# Fitting a Helical Minibinder to GMP Synthase

A surface that mixes acidic side chains with nonpolar patches poses a chemical problem: a binder must displace water from the patches without stranding charges in the interface. This site on glutamine-hydrolyzing GMP synthase, built mostly from strands and loops, is such a surface. Every structure and binding outcome here is computed, not measured.

Target sequence: MTTAPLLYVCVRPQLGAAAAEYESFRTAMHLDESRLARHDLVREPLPDDVFERYAGFLVGGSPFNVTDPEATKTDAQRRLEAALARIAERTATGDGPAALFTCYGIGIATRTLGGTVSRAFPEDTGPVAVELTGQASADPLFGALANRFTALTAHKEGTESLPPGAVLLASNDGCPVQAYRVGDRLYATQFHPEPTTKAFTERMAVYRDDGYFDSADYDTIAGRVLSASVTEPTRLLRAFADRFAAA

Starting minibinder, 70 residues: MSETETQNARDELKIQFRALKRLRRARKRSKKAAKKYKKLVKHLLRYEDKLYKKSGSLEIFYEGLKKYLK

The two are predicted to dock like this:
């Protein structure tokens, strides 16, 4: 009954978008605020005892990119990327806390663990088809999902080479690495598993002029998002919470 | 290449070649599909090169290609 809570690790500088992302994770996972803590990694370093306090970590997305030129990265971006690398290293092995890296977070996990990230696999903002691999059928989280499902994406970079030892769980035609696992406890997705379609359109408005889509196309893309049936990513999140942080 | 890396490549190529077949058919009716088709061809050519550099063999790649050509 007294499992440690999960920690949402915020890597979005925009406070409104960060708060909305936290609420999206919490509601999708059916967790109250005592079961999903949050930490603003943009503004504060990780606490020294973070790996002792939490059952697992949920790393959100960000307008930052792993492949941003190093000269253009701020000290804050460099610091938070180093902290996320520590999370990836600690959760990739052993029987400690779990992690789910999403969107921007998958790039950090990939680079940290010996894979490569490139700009070759952007996906237009909106709903995409995602297909599970044959190996996904044996995975404790992905094995219960439909073999093909709709997910929400918006990214300028993607995993080009998987980390050594990673198991590919999902792929599609725009981004060959949509999800993978390393060890038993580190999961990564390119897609955003947490928002409702409505919440995703609100996020689109925040980043309307940030190059994820032509801002003149907002209404058309938002209509496509609102019309999509997005179900399996929510089931993935609940499976993660059930497996690693059951109350 | 490890057994897991080999299976990852087979799984990815299976999905990507099926997508290529669908895009090949769709490209005649859609400029968006034609653009995606060209992008996927470029990806698969880079993947071929990466597999050869990592394993010294293209057998896994050609397994996928043979199924696509059927």
């Amino acid at each position: 009954m007294t499992t440690a809570p999960l920690l949402y690790v915020c890597v979005r500088p925009q406070l409104g978008a960060a708060a909305a992302e936290y609420e999206s994770f919490r509601t999708a996972m059916h967790l109250d605020e005592s079961r999903l803590a949050r930490h603003d990694l943009v503004r504060e370093p990780l606490p020294d005892d973070v790996f002792e306090r939490y059952a697992g970590f949920l790393v959100g997305g960000s307008p930052f990119n792993v492949t941003d030129p190093e000269a253009t990265k701020t000290d804050a971006q460099r610091r938070l990327e180093a902290a996320l690398a520590r999370i990836a290293e600690r959760t990739a092995t052993g029987d400690g806390p779990a992690a789910l890296f999403t969107c921007y977070g998958i790039g950090i996990a990939t680079r940290t663990l010996g894979g490569t990230v490139s700009r070759a696999f952007p996906e237009d903002t909106g709903p995409v088809a995602v297909e599970l691999t044959g190996q996904a059928s044996a995975d404790p989280l992905f094995g219960a999902l439909a073999n093909r499902f709709t997910a929400l994406t918006a990214h300028k970079e993607g995993t080009e080479s998987l980390p050594p030892g990673a198991v590919l769980l999902a792929s599609n035609d725009g981004c060959p690495v949509q999800a993978y696992r390393v060890g038993d406890r580190l999961y990564a997705t390119q897609f955003h598993p947490e928002p409702t379609t409505k919440a995703f359109t609100e996020r689109m408005a925040v980043y309307r002029d940030d190059g994820y889509f032509d801002s003149a196309d907002y209404d058309t893309i938002a209509g496509r998002v609102l019309s999509a049936s997005v179900t399996e990513p929510t089931r993935l999140l609940r499976a993660f919470a059930d497996r690693f942080a059951a109350a | 290449m490890s057994e897991t890396e080999t299976q990852n490549a087979r799984d990815e190529l299976k999905i990507q070649f099926r997508a290529l077949k669908r895009l090949r058919r769709a490209r005649k009716r859609s400029k968006k599909a034609a653009k995606k088709y060209k992008k996927l061809v470029k990806h698969l050519l880079r993947y071929e090169d990466k597999l050869y550099k990592k394993s010294g063999s293209l057998e896994i790649f050609y397994e996928g290609l043979k199924k696509y050509l059927k």

The binder's first helix runs from target Val167 and Leu168, past Thr133 and Glu131, to the loop bearing Asp173. Its second helix reaches target Phe121 and Glu160. All swaps are in the binder, and each design is built on, and compared with, the best design so far.

## 1. Asp11→Ala/Ile15→Met/His43→Phe

On the first helix, Asp11 touches target Thr133 and hydrogen-bonds to Gln135, while binder Ile15 meets target Glu131, Thr133 and Ser171. On the second, His43 rests against target Phe121 and Pro176. The swaps are predicted to weaken binding greatly and are dropped. No reliable pose emerges, so contacts cannot explain the loss.

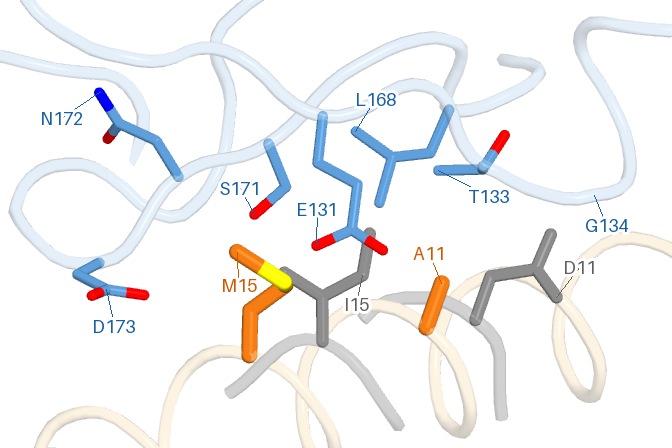
Asp11→Ala/Ile15→Met near target Glu131, Thr133 and Ser171, with old side chains gray, new ones orange and target residues blue. Throughout, dashed lines are the polar contacts of just the one model drawn; the text follows the consensus of the predictions, so the two can differ.

## 2. Asp11→Ala/Ile15→Met/Ala26→Glu

The same two swaps beside target Thr133 now accompany one at Ala26, farther along the first helix and without steady target contact. This design is predicted to bind better and becomes the best so far.

Ala11 still touches target Thr133, and Met15 reaches target Glu131, Ser171 and Asn172. Binder Lys14 and Lys32 form salt bridges with target Glu131 and Asp124, respectively, while binder Gln16 trades hydrogen bonds to target Ser171 and Asn172 for contact with Pro176. Removing a carboxylate may lower the cost of shedding water, but no swap is isolated.

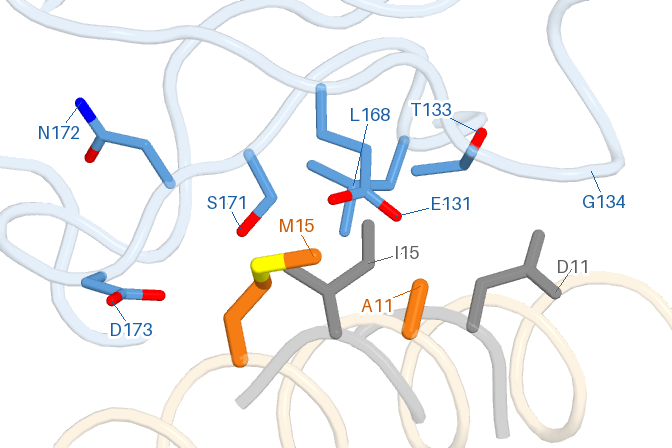
Asp11→Ala/Ile15→Met beside target Glu131, Thr133, Ser171 and Asn172.

## 3. Lys14→Arg/Gln16→Val/Arg18→Leu

Lys14 and Arg18, midway along the first helix, both pair with target Glu131, and binder Gln16 touches target Pro176. Binding is predicted to diminish sharply, and the swaps are discarded. Arg14 preserves its salt bridge, but Leu18 has no steady partner and Val16 only grazes the proline. These losses probably outweigh new second-helix contacts with target Phe121 and Ser161.

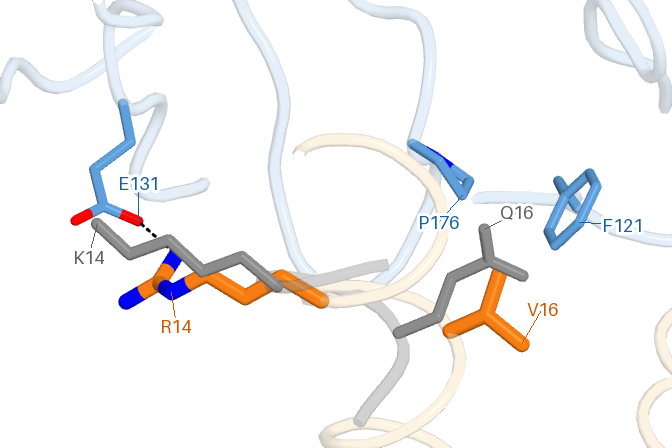
Lys14→Arg/Gln16→Val with target Phe121, Glu131 and Pro176.

## 4. Gln16→Leu

Gln16, lying against target Pro176, now changes alone. The swap is predicted to strengthen binding and is kept. Leu16 touches both target Phe121 and Pro176, and binder Met15 extends to target Asp173, although binder Lys32 loses its salt bridge. Leucine probably suits the two nonpolar rings better than an amide does, and it reaches farther than valine.

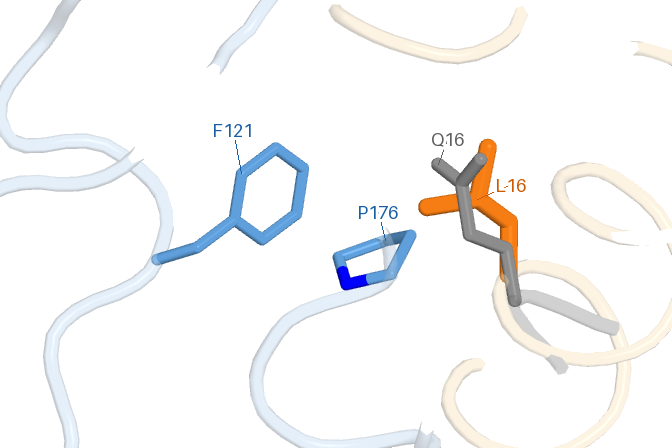
Gln16→Leu beside target Phe121 and Pro176.

## 5. Ala11→Leu/Glu12→Lys

Ala11 sits against target Thr133, while its neighbor Glu12 only brushes target Glu160, Leu162, Leu168, Pro176 and Val177. The design is predicted to bind far more weakly and is set aside. It has no dependable pose. Leucine may crowd the interface, or lysine may bring charge into largely nonpolar surroundings, but both ideas are conjecture.

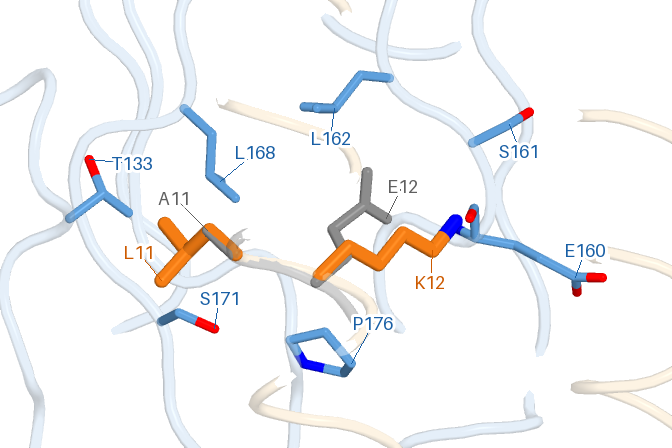
Ala11→Leu/Glu12→Lys laid onto the earlier pose, with target Thr133, Glu160, Leu162 and Leu168.

## 6. Gln7→Glu

Gln7, early in the first helix, leans on target Gln135. Predicted binding is essentially unchanged, so glutamine stays. Glu7 makes the same contact, which suggests that this spot accepts either of these similarly shaped side chains.

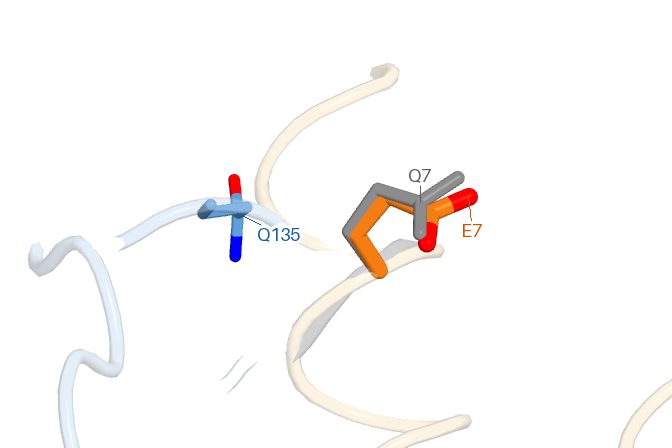
Gln7→Glu beside target Gln135.

## 7. Gln7→Lys/Ala11→Ser

Binder Gln7 and Ala11 contact target Gln135 and Thr133, respectively. Replacing both is predicted to diminish binding severely, and neither swap is retained. No trustworthy pose is available to show why. A hydroxyl at position 11 could be costly to bury, but its effect cannot be separated from that of the lysine.

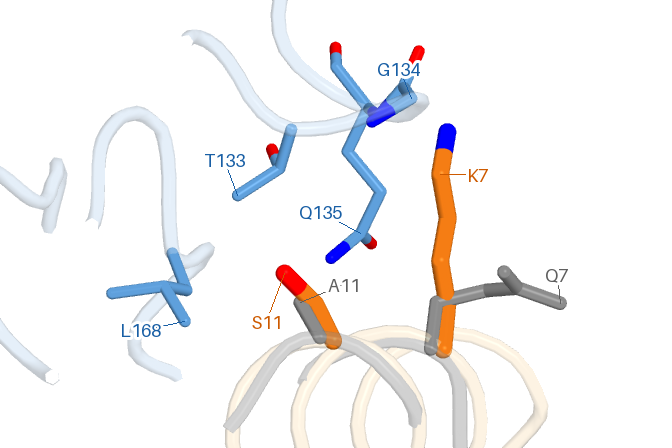
Gln7→Lys/Ala11→Ser laid onto the earlier pose, with target Thr133, Gln135 and Leu168.

## 8. Glu12→Met/Gly64→Gln

Glu12 skims the target patch around Leu162, Pro176 and Val177, near acidic Glu160. Binder Gly64, in the third helix, has no steady target contact. Together the swaps are predicted to boost binding, and both are carried forward.

Met12 settles against all three nonpolar residues, although binder Arg46 loses its salt bridge with target Glu160. A flexible, uncharged chain plausibly fits this patch better than a carboxylate. Gln64 gains no target partner, but it could contribute by stabilizing its helix.

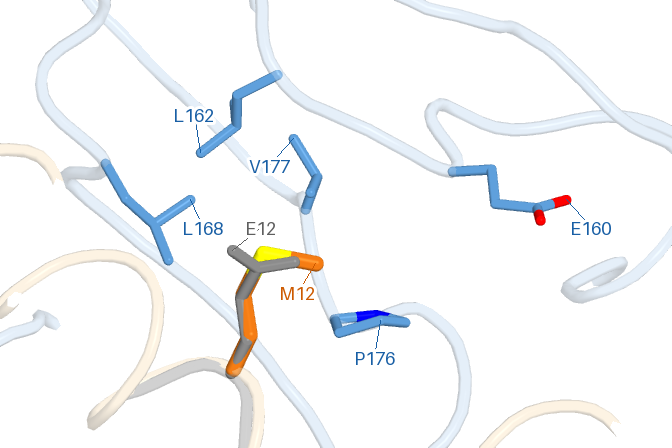
Glu12→Met among target Glu160, Leu162, Leu168, Pro176 and Val177.

## 9. Ala19→Arg/Leu69→Ala

Ala19, on the first helix, touches target Asp173, whereas Leu69, near the binder's end, has no lasting target contact. The pair is predicted to bind worse and is not kept. Yet Arg19 touches target Phe121 and Asp173 and hydrogen-bonds to the backbone of Asp173 and Gly174. These contacts do not explain the decline; shortening Leu69 may disturb the binder's own fold.

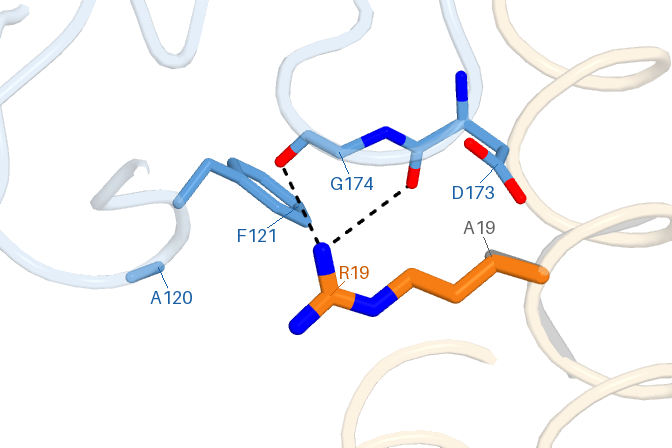
Ala19→Arg with target Phe121, Asp173 and Gly174.

## 10. Gln7→Pro/Leu16→Met/Ala19→Ser

Along the first helix, Gln7 meets target Gln135, Leu16 spans target Phe121 and Pro176, and Ala19 touches target Asp173. Much weaker binding is predicted, and the swaps are dropped.

Ser19 hydrogen-bonds to the aspartate, but Met16 misses the phenylalanine and Pro7 scarcely reaches the glutamine. The binder shifts, gaining some contacts while its Thr4 leaves target Val167. Proline, lacking a backbone amide hydrogen, may distort the helix.

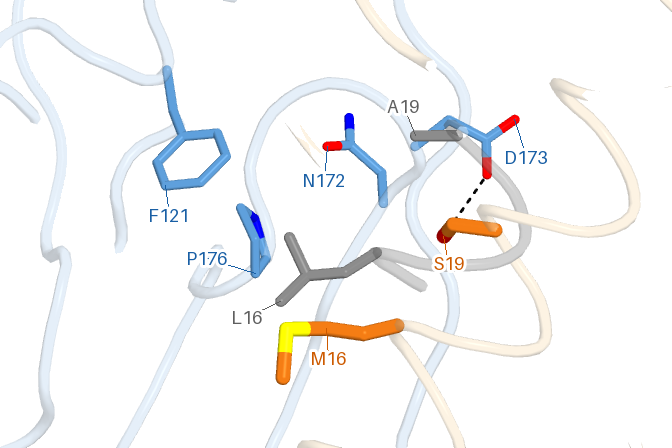
Leu16→Met/Ala19→Ser near target Phe121, Asp173 and Pro176.

## 11. Gln7→Glu/Met15→Glu/Arg29→Thr

Gln7 touches target Gln135, and Met15 lies across target Glu131, Ser171, Asn172 and Asp173. Arg29, late in the first helix, has no steady target partner. This design is predicted to bind far worse and is discarded. No reliable pose results, but Glu15 is a reasonable suspect, since it would put negative charge between two target carboxylates.

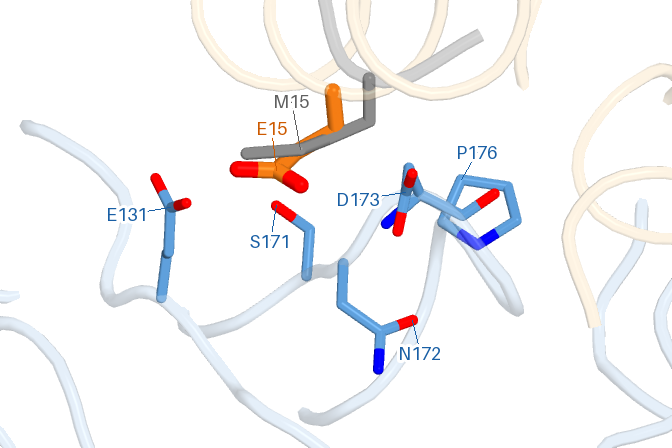
Met15→Glu laid onto the earlier pose, with target Glu131, Ser171, Asn172 and Asp173.

## 12. Arg18→Tyr

In the best design so far, Arg18 forms a salt bridge with target Glu131 and touches Asp173. This single swap is predicted to weaken binding greatly, so arginine stays. Tyr18 makes only glancing contact with the aspartate, and a bridge from binder Lys14 to target Glu131 does not compensate. This acidic stretch appears to favor a long, positive side chain, consistent with the earlier design carrying Leu18.

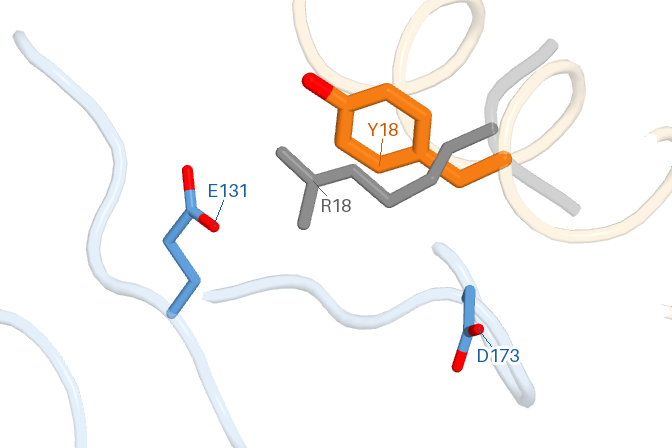
Arg18→Tyr with target Glu131 and Asp173.

## 13. Ala11→Thr/Ala19→Gly

The two binder alanines touch target Thr133 and Asp173, respectively. Their replacement is predicted to diminish binding and is not adopted. Thr11 meets target Leu168 instead, and Gly19 hardly reaches the aspartate. Binder His43 leaves target Phe121 for Ala120 and Glu160, while binder Lys36 pairs with target Asp124. Both new residues favor helices less than alanine does, which may add to the cost of altered packing.

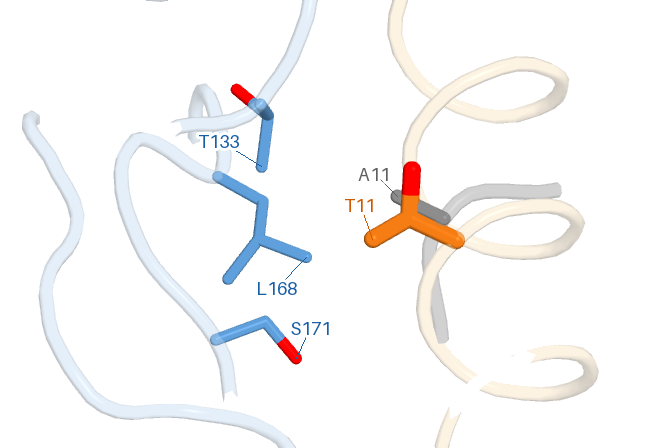
Ala11→Thr near target Thr133, Leu168 and Ser171.

## 14. Gln7→Glu

Gln7 still rests on target Gln135, now in a binder carrying Met12 and Gln64. The swap is predicted to leave binding about the same and is not taken up. Glu7 preserves the contact, again suggesting tolerance of a negative charge here.

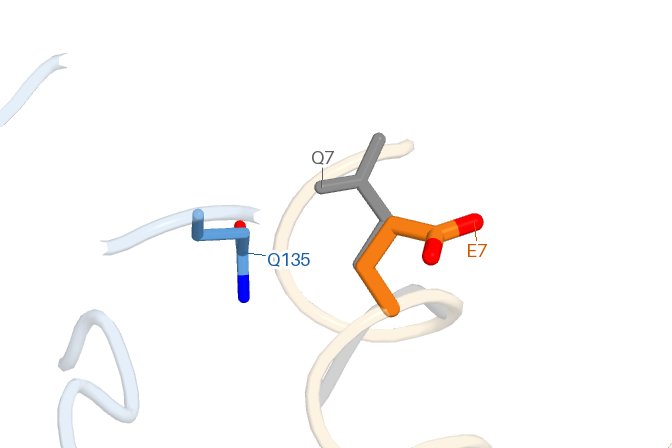
Gln7→Glu next to target Gln135.

## 15. Gln7→Glu/Ala19→Arg/His43→Phe/Asp49→Lys

Binder Gln7 and Ala19 touch target Gln135 and Asp173, respectively. On the second helix, His43 contacts target Phe121 and Glu160, while binder Asp49 has no steady target partner. The design is predicted to bind more tightly and becomes the best so far.

Arg19 again meets target Phe121 and Asp173 and hydrogen-bonds to the backbone of Asp173 and Gly174. Glu7 and Phe43 keep their predecessors' partners, Lys49 gains none, and binder Lys14 bridges to target Glu131. Arginine's hold on the loop is a plausible contributor, but Arg19 and Phe43 each also occur in a design predicted to bind worse, so credit belongs to the combination.

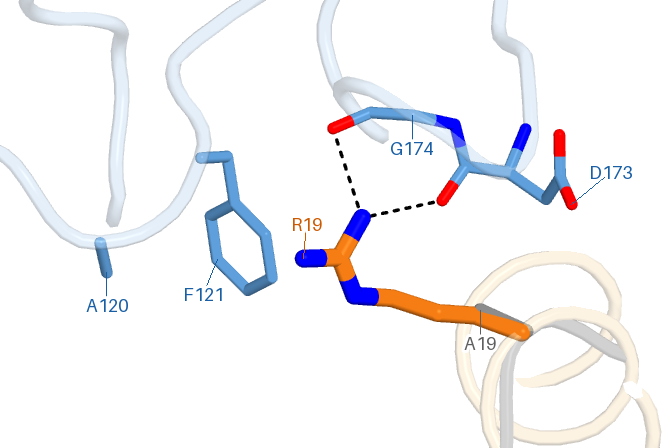
Ala19→Arg beside target Ala120, Phe121, Asp173 and Gly174.

## 16. Arg29→Thr/Arg46→Lys

Neither Arg29 on the first helix nor Arg46 on the second now contacts the target steadily. Predicted binding holds about level, and both arginines remain. Thr29 and Lys46 likewise find no target partner, which probably explains the indifference.

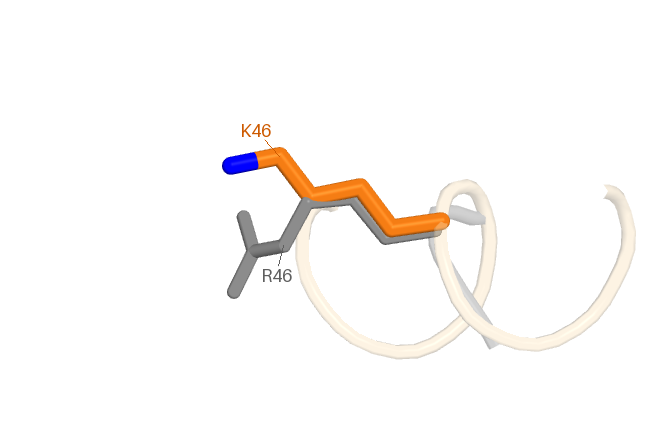
Arg46→Lys, with no target residue near enough to be drawn.

## What the predictions favor

Design 15 is the best overall, with a confidently modelled interface and far stronger predicted binding than the start. It carries Gln7→Glu/Asp11→Ala/Glu12→Met/Ile15→Met/Gln16→Leu/Ala19→Arg/Ala26→Glu/His43→Phe/Asp49→Lys/Gly64→Gln.

Final sequence: MSETETENARAMLKMLFRRLKRLRRERKRSKKAAKKYKKLVKFLLRYEKKLYKKSGSLEIFYEQLKKYLK

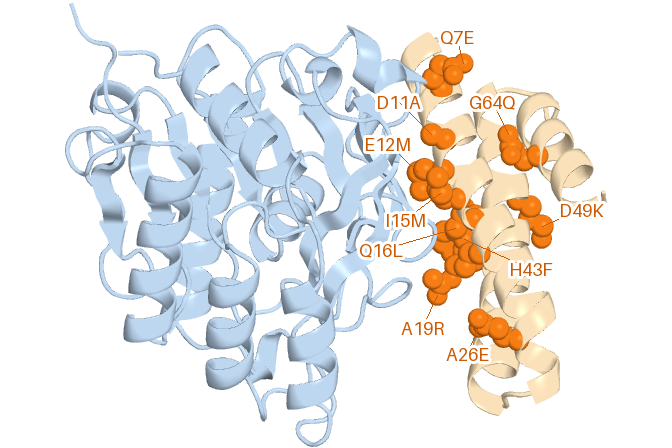
The final complex, with the target pale blue, the binder pale orange and side chains that differ from the start as orange spheres.

The predictions favor a first helix that presents nonpolar side chains followed by positive ones. Binder Ala11 fits against target Thr133, Met12 against target Pro176 and Val177, and Met15 along target Ser171 to Asp173. Binder Leu16 covers target Phe121 and Pro176, with Phe43 from the second helix also meeting that phenylalanine. Binder Lys14 and Arg18 pair with target Glu131, while binder Arg19 and Arg22 engage the backbone and carboxylate of target Asp173, respectively. Binder Thr4 and Asn8, never varied, meet the target around Val167, the asparagine supplying hydrogen bonds to the target backbone.

Single swaps give the clearest support to leucine at binder position 16 and arginine at 18. With less certainty, because these swaps come in groups, the predictions favor keeping alanine at 11 and avoiding proline at 7, charge at 12 and an acid at 15.